# Fitting an antibody Fv to the active-site face of yeast thioredoxin

A surface made largely of loops poses a mixed chemical problem: a binder must cover exposed prolines and aromatic rings while accommodating acidic side chains and backbone groups that would otherwise bond to water. The target here, a cytoplasmic thioredoxin from budding yeast (Saccharomycetales), presents such a surface around its active-site cysteines. All structures and effects on binding described here are predicted by computation rather than measured in a laboratory.

Target sequence: MAVTQIFSLPDFNEAITQKGVVVLDFYSPICAPCEVVSPLYEKLSQKYPDAKFYKINGYEEPGSSMQASINVVWWPTFVILVDGQEQWRAKIPNPPQQFPTQELDDNLSKIFS

Starting Fv: VH: EVQLQQSGPELVKPGASVKISCKASGYIFTWYYIHWVKQSHGKSLEWVGYTKPLNEKAGYNQKFKSKATLTLDNSSRTAYMELRSLTSEDSAVYYCVRDDVQKPGYPFAYWGQGTTLTVSS VL: DIKMTQSPSSMYASLGERVTITCKASQGYTIGFSWFQQKPGKSPKTLIYRASILEDGVPSRFSGSGSGQDYSLTISSLEYEDMGIYYCLQSNINSATFGAGTKLELK

The two are predicted to dock like this:
Amino acid sequence: MAVTQIFSLPDFNEAITQKGVVVLDFYSPICAPCEVVSPLYEKLSQKYPDAKFYKINGYEEPGSSMQASINVVWWPTFVILVDGQEQWRAKIPNPPQQFPTQELDDNLSKIFS
Amino acid sequence: EVQLQQSGPELVKPGASVKISCKASGYIFTWYYIHWVKQSHGKSLEWVGYTKPLNEKAGYNQKFKSKATLTLDNSSRTAYMELRSLTSEDSAVYYCVRDDVQKPGYPFAYWGQGTTLTVSS
Amino acid sequence: DIKMTQSPSSMYASLGERVTITCKASQGYTIGFSWFQQKPGKSPKTLIYRASILEDGVPSRFSGSGSGQDYSLTISSLEYEDMGIYYCLQSNINSATFGAGTKLELK
């Protein structure tokens, strides 16, 4: 339902290996596109209650190690996993498009159709 | 093409204030943070703080919070640092620096040319 | 606060010599670790970010290594244009701490 922030490597490993649909937002607190995306990501977590939504602060440890472990090199980056297998990822450009979470929404819609 | 053009050298007396400008070009100003860095004695570098053009807020190194005020003007694509109650310890070269906010681990990507401040009685 | 110890503070080296500069950070944060070069009269310029990634346009004789608290910058074969001051930096959400700098001069 709500977005859960991950603060530990064990919780990260549990999140990315669990059954079901998992969505990750790798962000930085000093990133203007990340600030725009954050409330939109929260709205998507309400739209797709059968998916688990997480966020990771990649600007400090251990979040920087988590993003490195799956080769995330940009903020914000979204990742969708299904049953522990990555299905999709996208970087959000700077400046972001008018509806910067639309592609994420579209991919989640396909998964739950 | 990213360019940060700073205002010229300043010679001021103790107790005065000074305002240094940093005009940006070559990118969309509102989407990148501007930082300020102090270089003392031609070597020592210290981070002063930043401004966020998107919402016009500033963040500060606590060491400089009582000394510096960081502002900006989006319409002129210019960032400002005001230094108050100047002493000789404020004599330094001050740089504005644009961050590449979306690349992990790539801070302070583009530097202005520096502004020399001399505080002398 | 992160404390940064950069060594040496200055050094003399000959053309073609291998040069190594080190930094020790009080806390490990490899992703936020970078190296800068400042030539006389110029602004600092990024050489290396994320401890080991060479910035575009930087000669391949420069390399960075290390993780956790210990980092080094190496120039494999010194050239005249490499004279200047070198700085390490570690930054995160709460701080940005530069090393004290290493002045590199021709012997």

The prefixes H: and L: mark the binder's heavy and light chains, and target residues have no prefix. Numbering is sequential along each chain. Each round modifies the baseline, the best design so far.

## The surface around Ile30 and Glu35

In round 1, H:K52I is predicted to impair binding. Isoleucine cannot form the salt bridge that H:Lys52, in CDR-H2, makes with Glu35. That loss may be the cause, but the new side chain cannot be placed reliably.

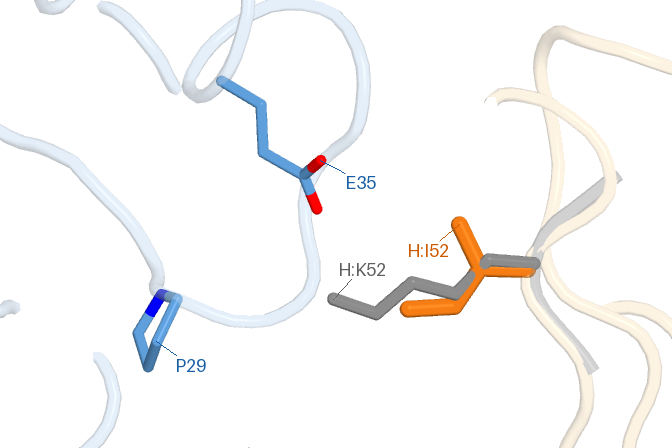
H:K52I near Pro29 and Glu35, with the variant overlaid on the earlier pose (old side chain gray, new side chain orange, target residues blue). Here and below, any dashes link polar atoms that lie close in one sampled model; the description keeps to bonds found in a majority of the models.

Round 2 combines H:Y33N with L:Y29F and scores far above the baseline, replacing it. In CDR-H1, H:Tyr33 lies against Ile30 and hydrogen-bonds to Glu35, whereas the shorter asparagine bonds to the Ile30 backbone. In CDR-L1, L:Phe29 keeps contact with Glu61 but gives up the tyrosine's packing against Tyr59 and Glu60 and its bond to the Tyr59 backbone. New hydrogen bonds from H:Lys52 to the Pro29 backbone and from H:Gln102 to Asn94 suggest a better overall fit, although neither substitution can be credited alone.

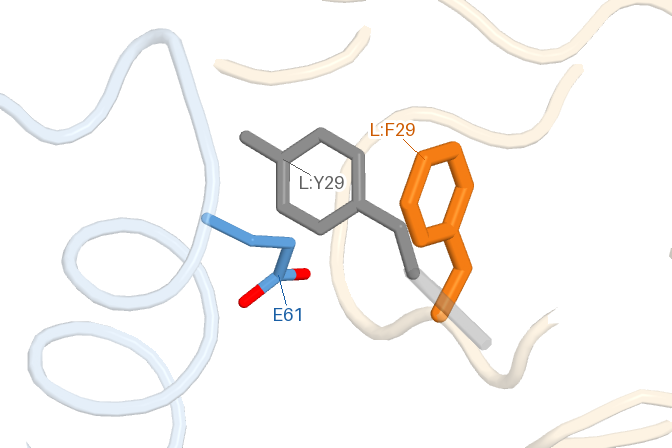
L:Y29F beside Glu61, with the old binder overlaid on the new pose.

## The proline and tryptophan patches and their margins

H:W31Y and H:P104F, paired in round 3, rank worse than the baseline. H:Trp31 spans Ala32, Pro33, Val36 and Asn94 through Pro96; the smaller tyrosine loses Val36, Pro95 and a backbone hydrogen bond to Asn94. In CDR-H3, H:Phe104 leaves Trp74, reaches Ser64 and Gln67, and gains a backbone bond with Val73. Reduced coverage of either nonpolar patch could outweigh these gains.

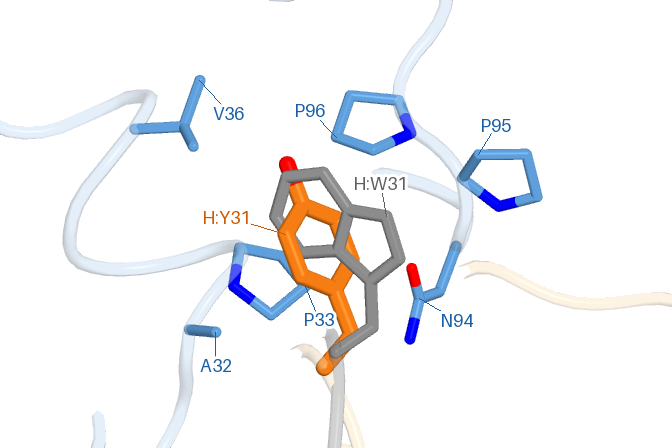
H:W31Y against Ala32, Pro33, Val36 and Asn94 through Pro96.

Round 4 introduces H:N33H, L:T30F and L:N92G, and predicted binding is far weaker. The original light-chain residues only graze the target, while H:Asn33 bonds to the Ile30 backbone. Histidine might disrupt that bond, but the modelled arrangement is too uncertain to identify a cause.

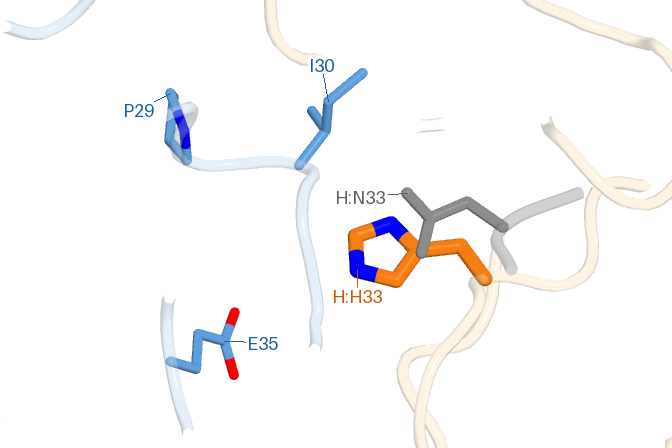
H:N33H near Pro29, Ile30 and Glu35.

In round 5, H:K103R ranks about level with the baseline and is not adopted. Lysine and arginine both rest against Trp74, so either long, cationic side chain appears to suit this ring.

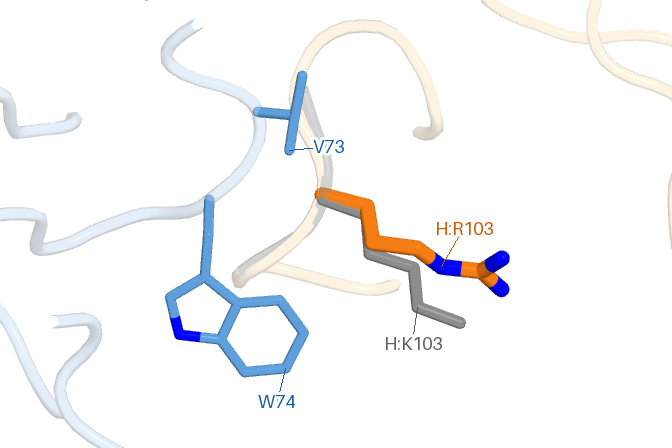
H:K103R beside Val73 and Trp74.

With H:Y32W and L:R50Y, round 6 scores far below the baseline. H:Trp32 contacts Asn94 just as the tyrosine does, and L:Tyr50 exchanges a glancing contact with Val73 for equally marginal ones with Gln67 and Ala68. Elsewhere, H:Gln102 loses a hydrogen bond to Asn94 and H:Pro104 leaves Trp75, suggesting that one or both new rings disturb CDR-H3.

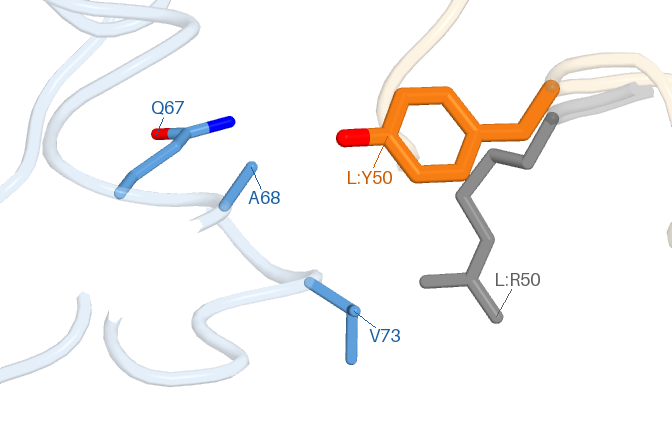
L:R50Y near Gln67, Ala68 and Val73.

Round 7 tests H:P104V, which is predicted to bind better and becomes the baseline. Valine preserves the packing against Val73, Trp74 and Trp75 and adds a backbone-to-backbone hydrogen bond with Val73. Proline lacks an amide hydrogen, so supplying one while keeping a compact nonpolar side chain plausibly explains the gain. The light chain also adds contacts with Ile30, Tyr59 and Trp75, although H:Lys103 leaves Trp74.

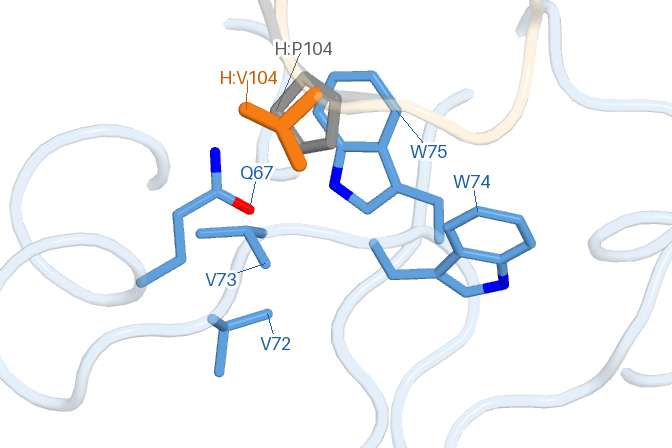
H:P104V beside Gln67 and Val72 through Trp75.

The round 8 pair, H:W31H and H:Y32H, ranks far worse. H:His31 bonds to Asn94 and still touches Pro95, but no longer covers Ala32, Pro33, Val36 or Pro96. H:His32 scarcely reaches Asn94, and H:Gln102 loses a bond to that residue. The smaller, more polar rings seem poorly matched to this broad, mostly nonpolar patch.

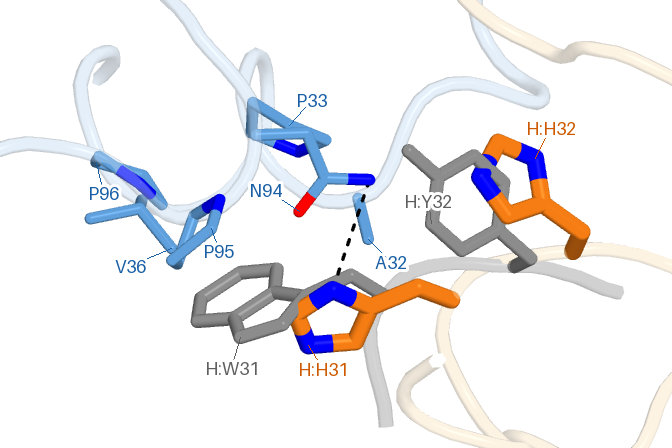
H:W31H and H:Y32H near Ala32, Pro33, Val36 and Asn94 through Pro96.

In round 9, H:Q102L and L:I93L are predicted to impair binding greatly. H:Leu102 keeps the main-chain bond with Trp75, but cannot reproduce the glutamine side chain's hydrogen bonds to Trp75, Ile92 and Asn94. L:Leu93 gains a backbone bond to Tyr59 while losing Pro29 and Ile30, and H:Trp31 loses part of its footprint. Removal of the glutamine's polar network is a likely cause, though it is not tested separately.

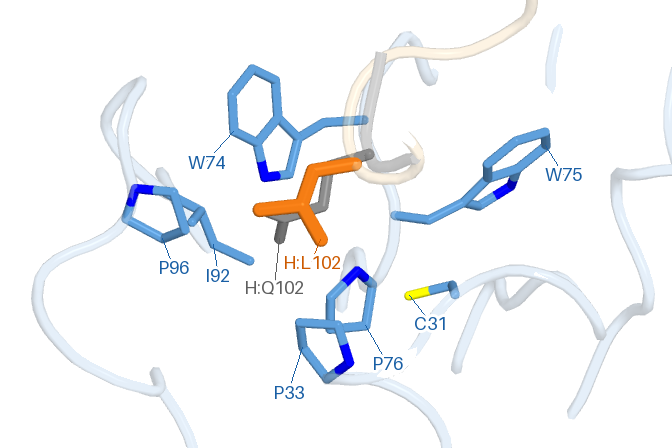
H:Q102L among Pro33, Trp74, Trp75, Ile92 and Pro96.

Round 10, with H:N33R and L:F29Y, is predicted to bind far worse. The restored L:Tyr29 bonds to the Tyr59 backbone but loses the phenylalanine's contacts with Glu60 and Glu61. H:Arg33 lies against Ile30 without the asparagine's hydrogen bond, and other heavy-chain bonds to Pro29 and Asn94 disappear. Arginine may be too long to let the heavy chain settle closely.

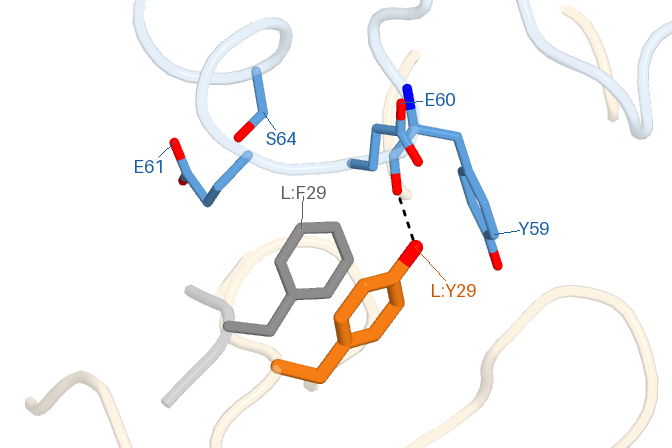
L:F29Y beside Tyr59, Glu60, Glu61 and Ser64.

H:V104L, alone in round 11, scores below the baseline. Leucine still meets Val73, Trp74 and Trp75, but the backbone bond with Val73 is lost, as is the contact between L:Ile31 and Trp75. Because leucine also has an amide hydrogen, its extra length or different branching probably displaces the backbone.

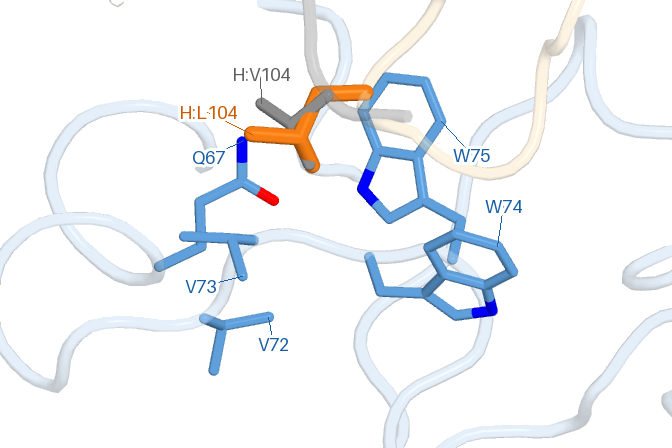
H:V104L beside Gln67 and Val72 through Trp75.

## The active-site helix and surrounding loops

Round 12 pairs H:K52I with H:L54Y; predicted binding is stronger, and both enter the baseline. H:Ile52 trades the Glu35 salt bridge and Pro29 backbone bond for nonpolar contact with Ile30. H:Tyr54 keeps the leucine's contacts with Ala32 and Glu35 and extends along the helix to Val36. Broader packing may compensate for the lost polar bonds. The contrast with round 1 could reflect either the tyrosine or the substitutions adopted in between.

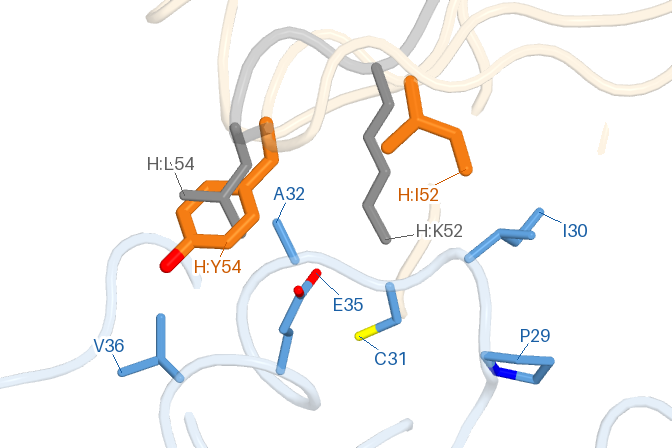
H:L54Y and H:K52I near Pro29 through Ala32, Glu35 and Val36.

In round 13, H:Y32R and L:N92G leave predicted binding essentially unchanged, and the baseline stands. Arginine takes over the tyrosine's packing against Asn94, while glycine removes a marginal contact with Tyr59. Neighbouring L:Ile93 loses a backbone bond with Tyr59, acquired in round 12, without an evident net cost.

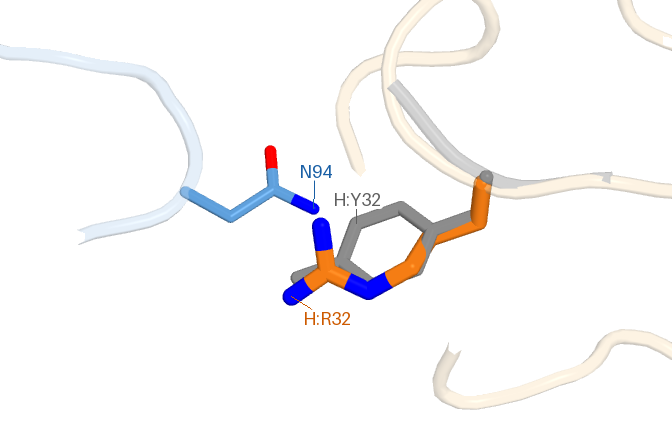
H:Y32R beside Asn94.

The round 14 variant, carrying H:Y54V and L:I93N, ranks worse. H:Val54 reaches Ala32 but not Glu35 or Val36, and adjacent H:Asn55 loses its hydrogen bond to Glu35. L:Asn93 retains the backbone bond with Tyr59 but shifts its packing from that residue to Glu60. Reduced nonpolar contact at either site could account for the decline.

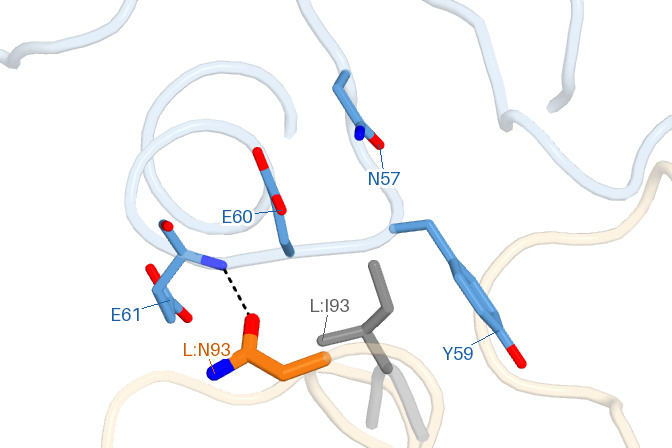
L:I93N near Asn57, Tyr59, Glu60 and Glu61.

Round 15 combines H:V101P, H:F108L and L:N92R, which together are predicted to improve binding and are carried forward. H:Pro101 keeps the valine's contact with Cys31 but not with Ile30, and neither H:Leu108 nor L:Arg92 touches the target consistently. L:Phe29 regains Tyr59 as L:Ile93 loses its backbone bond there. These contacts do not explain the gain, though proline may help hold CDR-H3 in shape.

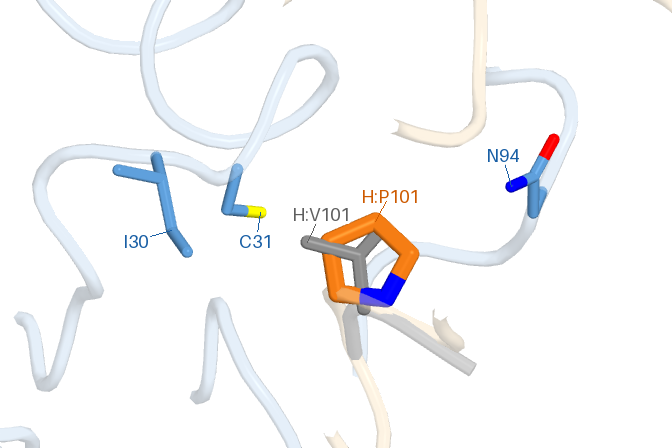
H:V101P near Ile30, Cys31 and Asn94.

In round 16, H:W31I, H:I52V and L:F29V score far below the baseline. H:Ile31 loses Ala32, Val36 and Pro96, H:Val52 falls short of Ile30, and L:Val29 only brushes Glu61 where phenylalanine spans Tyr59 through Glu61. Each smaller side chain covers less of the target, which probably contributes to the drop, but their shares cannot be separated.

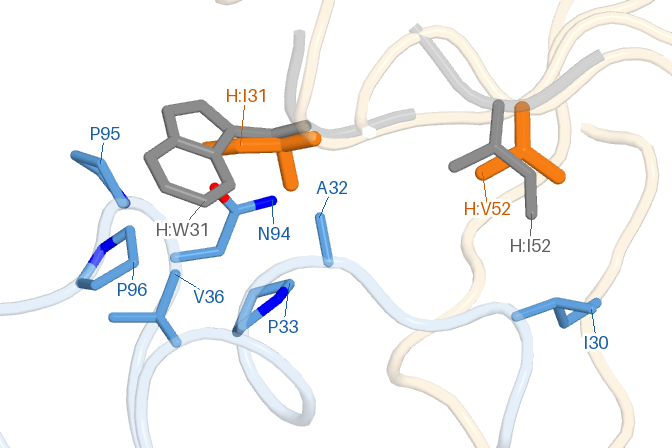
H:W31I and H:I52V near Ile30, Ala32, Pro33, Val36 and Asn94 through Pro96.

## The whole interface

The best design comes from round 15 and is predicted to bind far better than the starting Fv, with a confidently modelled interface. It carries H:Y33N, H:K52I, H:L54Y, H:V101P, H:P104V, H:F108L, L:Y29F and L:N92R.

Final Fv: VH: EVQLQQSGPELVKPGASVKISCKASGYIFTWYNIHWVKQSHGKSLEWVGYTIPYNEKAGYNQKFKSKATLTLDNSSRTAYMELRSLTSEDSAVYYCVRDDPQKVGYPLAYWGQGTTLTVSS VL: DIKMTQSPSSMYASLGERVTITCKASQGFTIGFSWFQQKPGKSPKTLIYRASILEDGVPSRFSGSGSGQDYSLTISSLEYEDMGIYYCLQSRINSATFGAGTKLELK

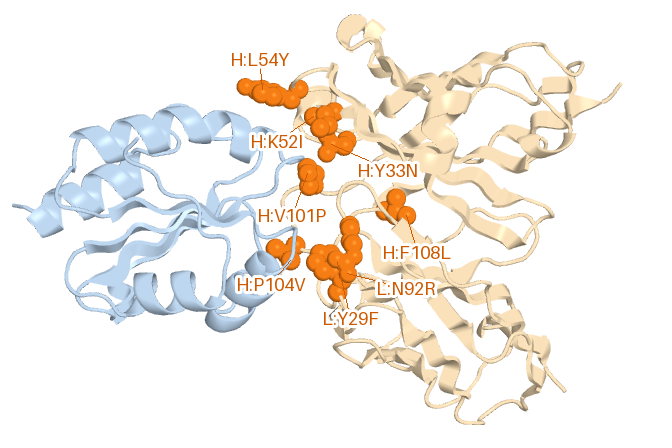
The final complex, with the target pale blue, the binder pale orange and side chains that differ from the start shown as orange spheres.

The predictions favor broad nonpolar coverage around hydrogen bonds to the target's backbone. The clearest preference, supported by single substitutions, is for compact H:Val104, which packs against the tryptophan pair while bonding to Val73. Combined substitutions point to amide side chains at H:Asn33, for the Ile30 backbone, and H:Gln102, for Trp75, Ile92 and Asn94. They also favor aromatic rings at H:Trp31 over the proline patch, H:Tyr54 along the helix and L:Phe29 on the Tyr59 loop, with aliphatic H:Ile52 and L:Ile93 around Ile30 and H:Pro101 against Cys31. Arginine appears tolerated in place of H:Lys103 and, alongside L:N92G, of H:Tyr32.

The predictions argue against shrinking the side chains that cover the nonpolar patches, enlarging H:Asn33 or H:Val104, stripping the amide from H:Gln102, or giving up the Glu35 salt bridge without compensating packing nearby.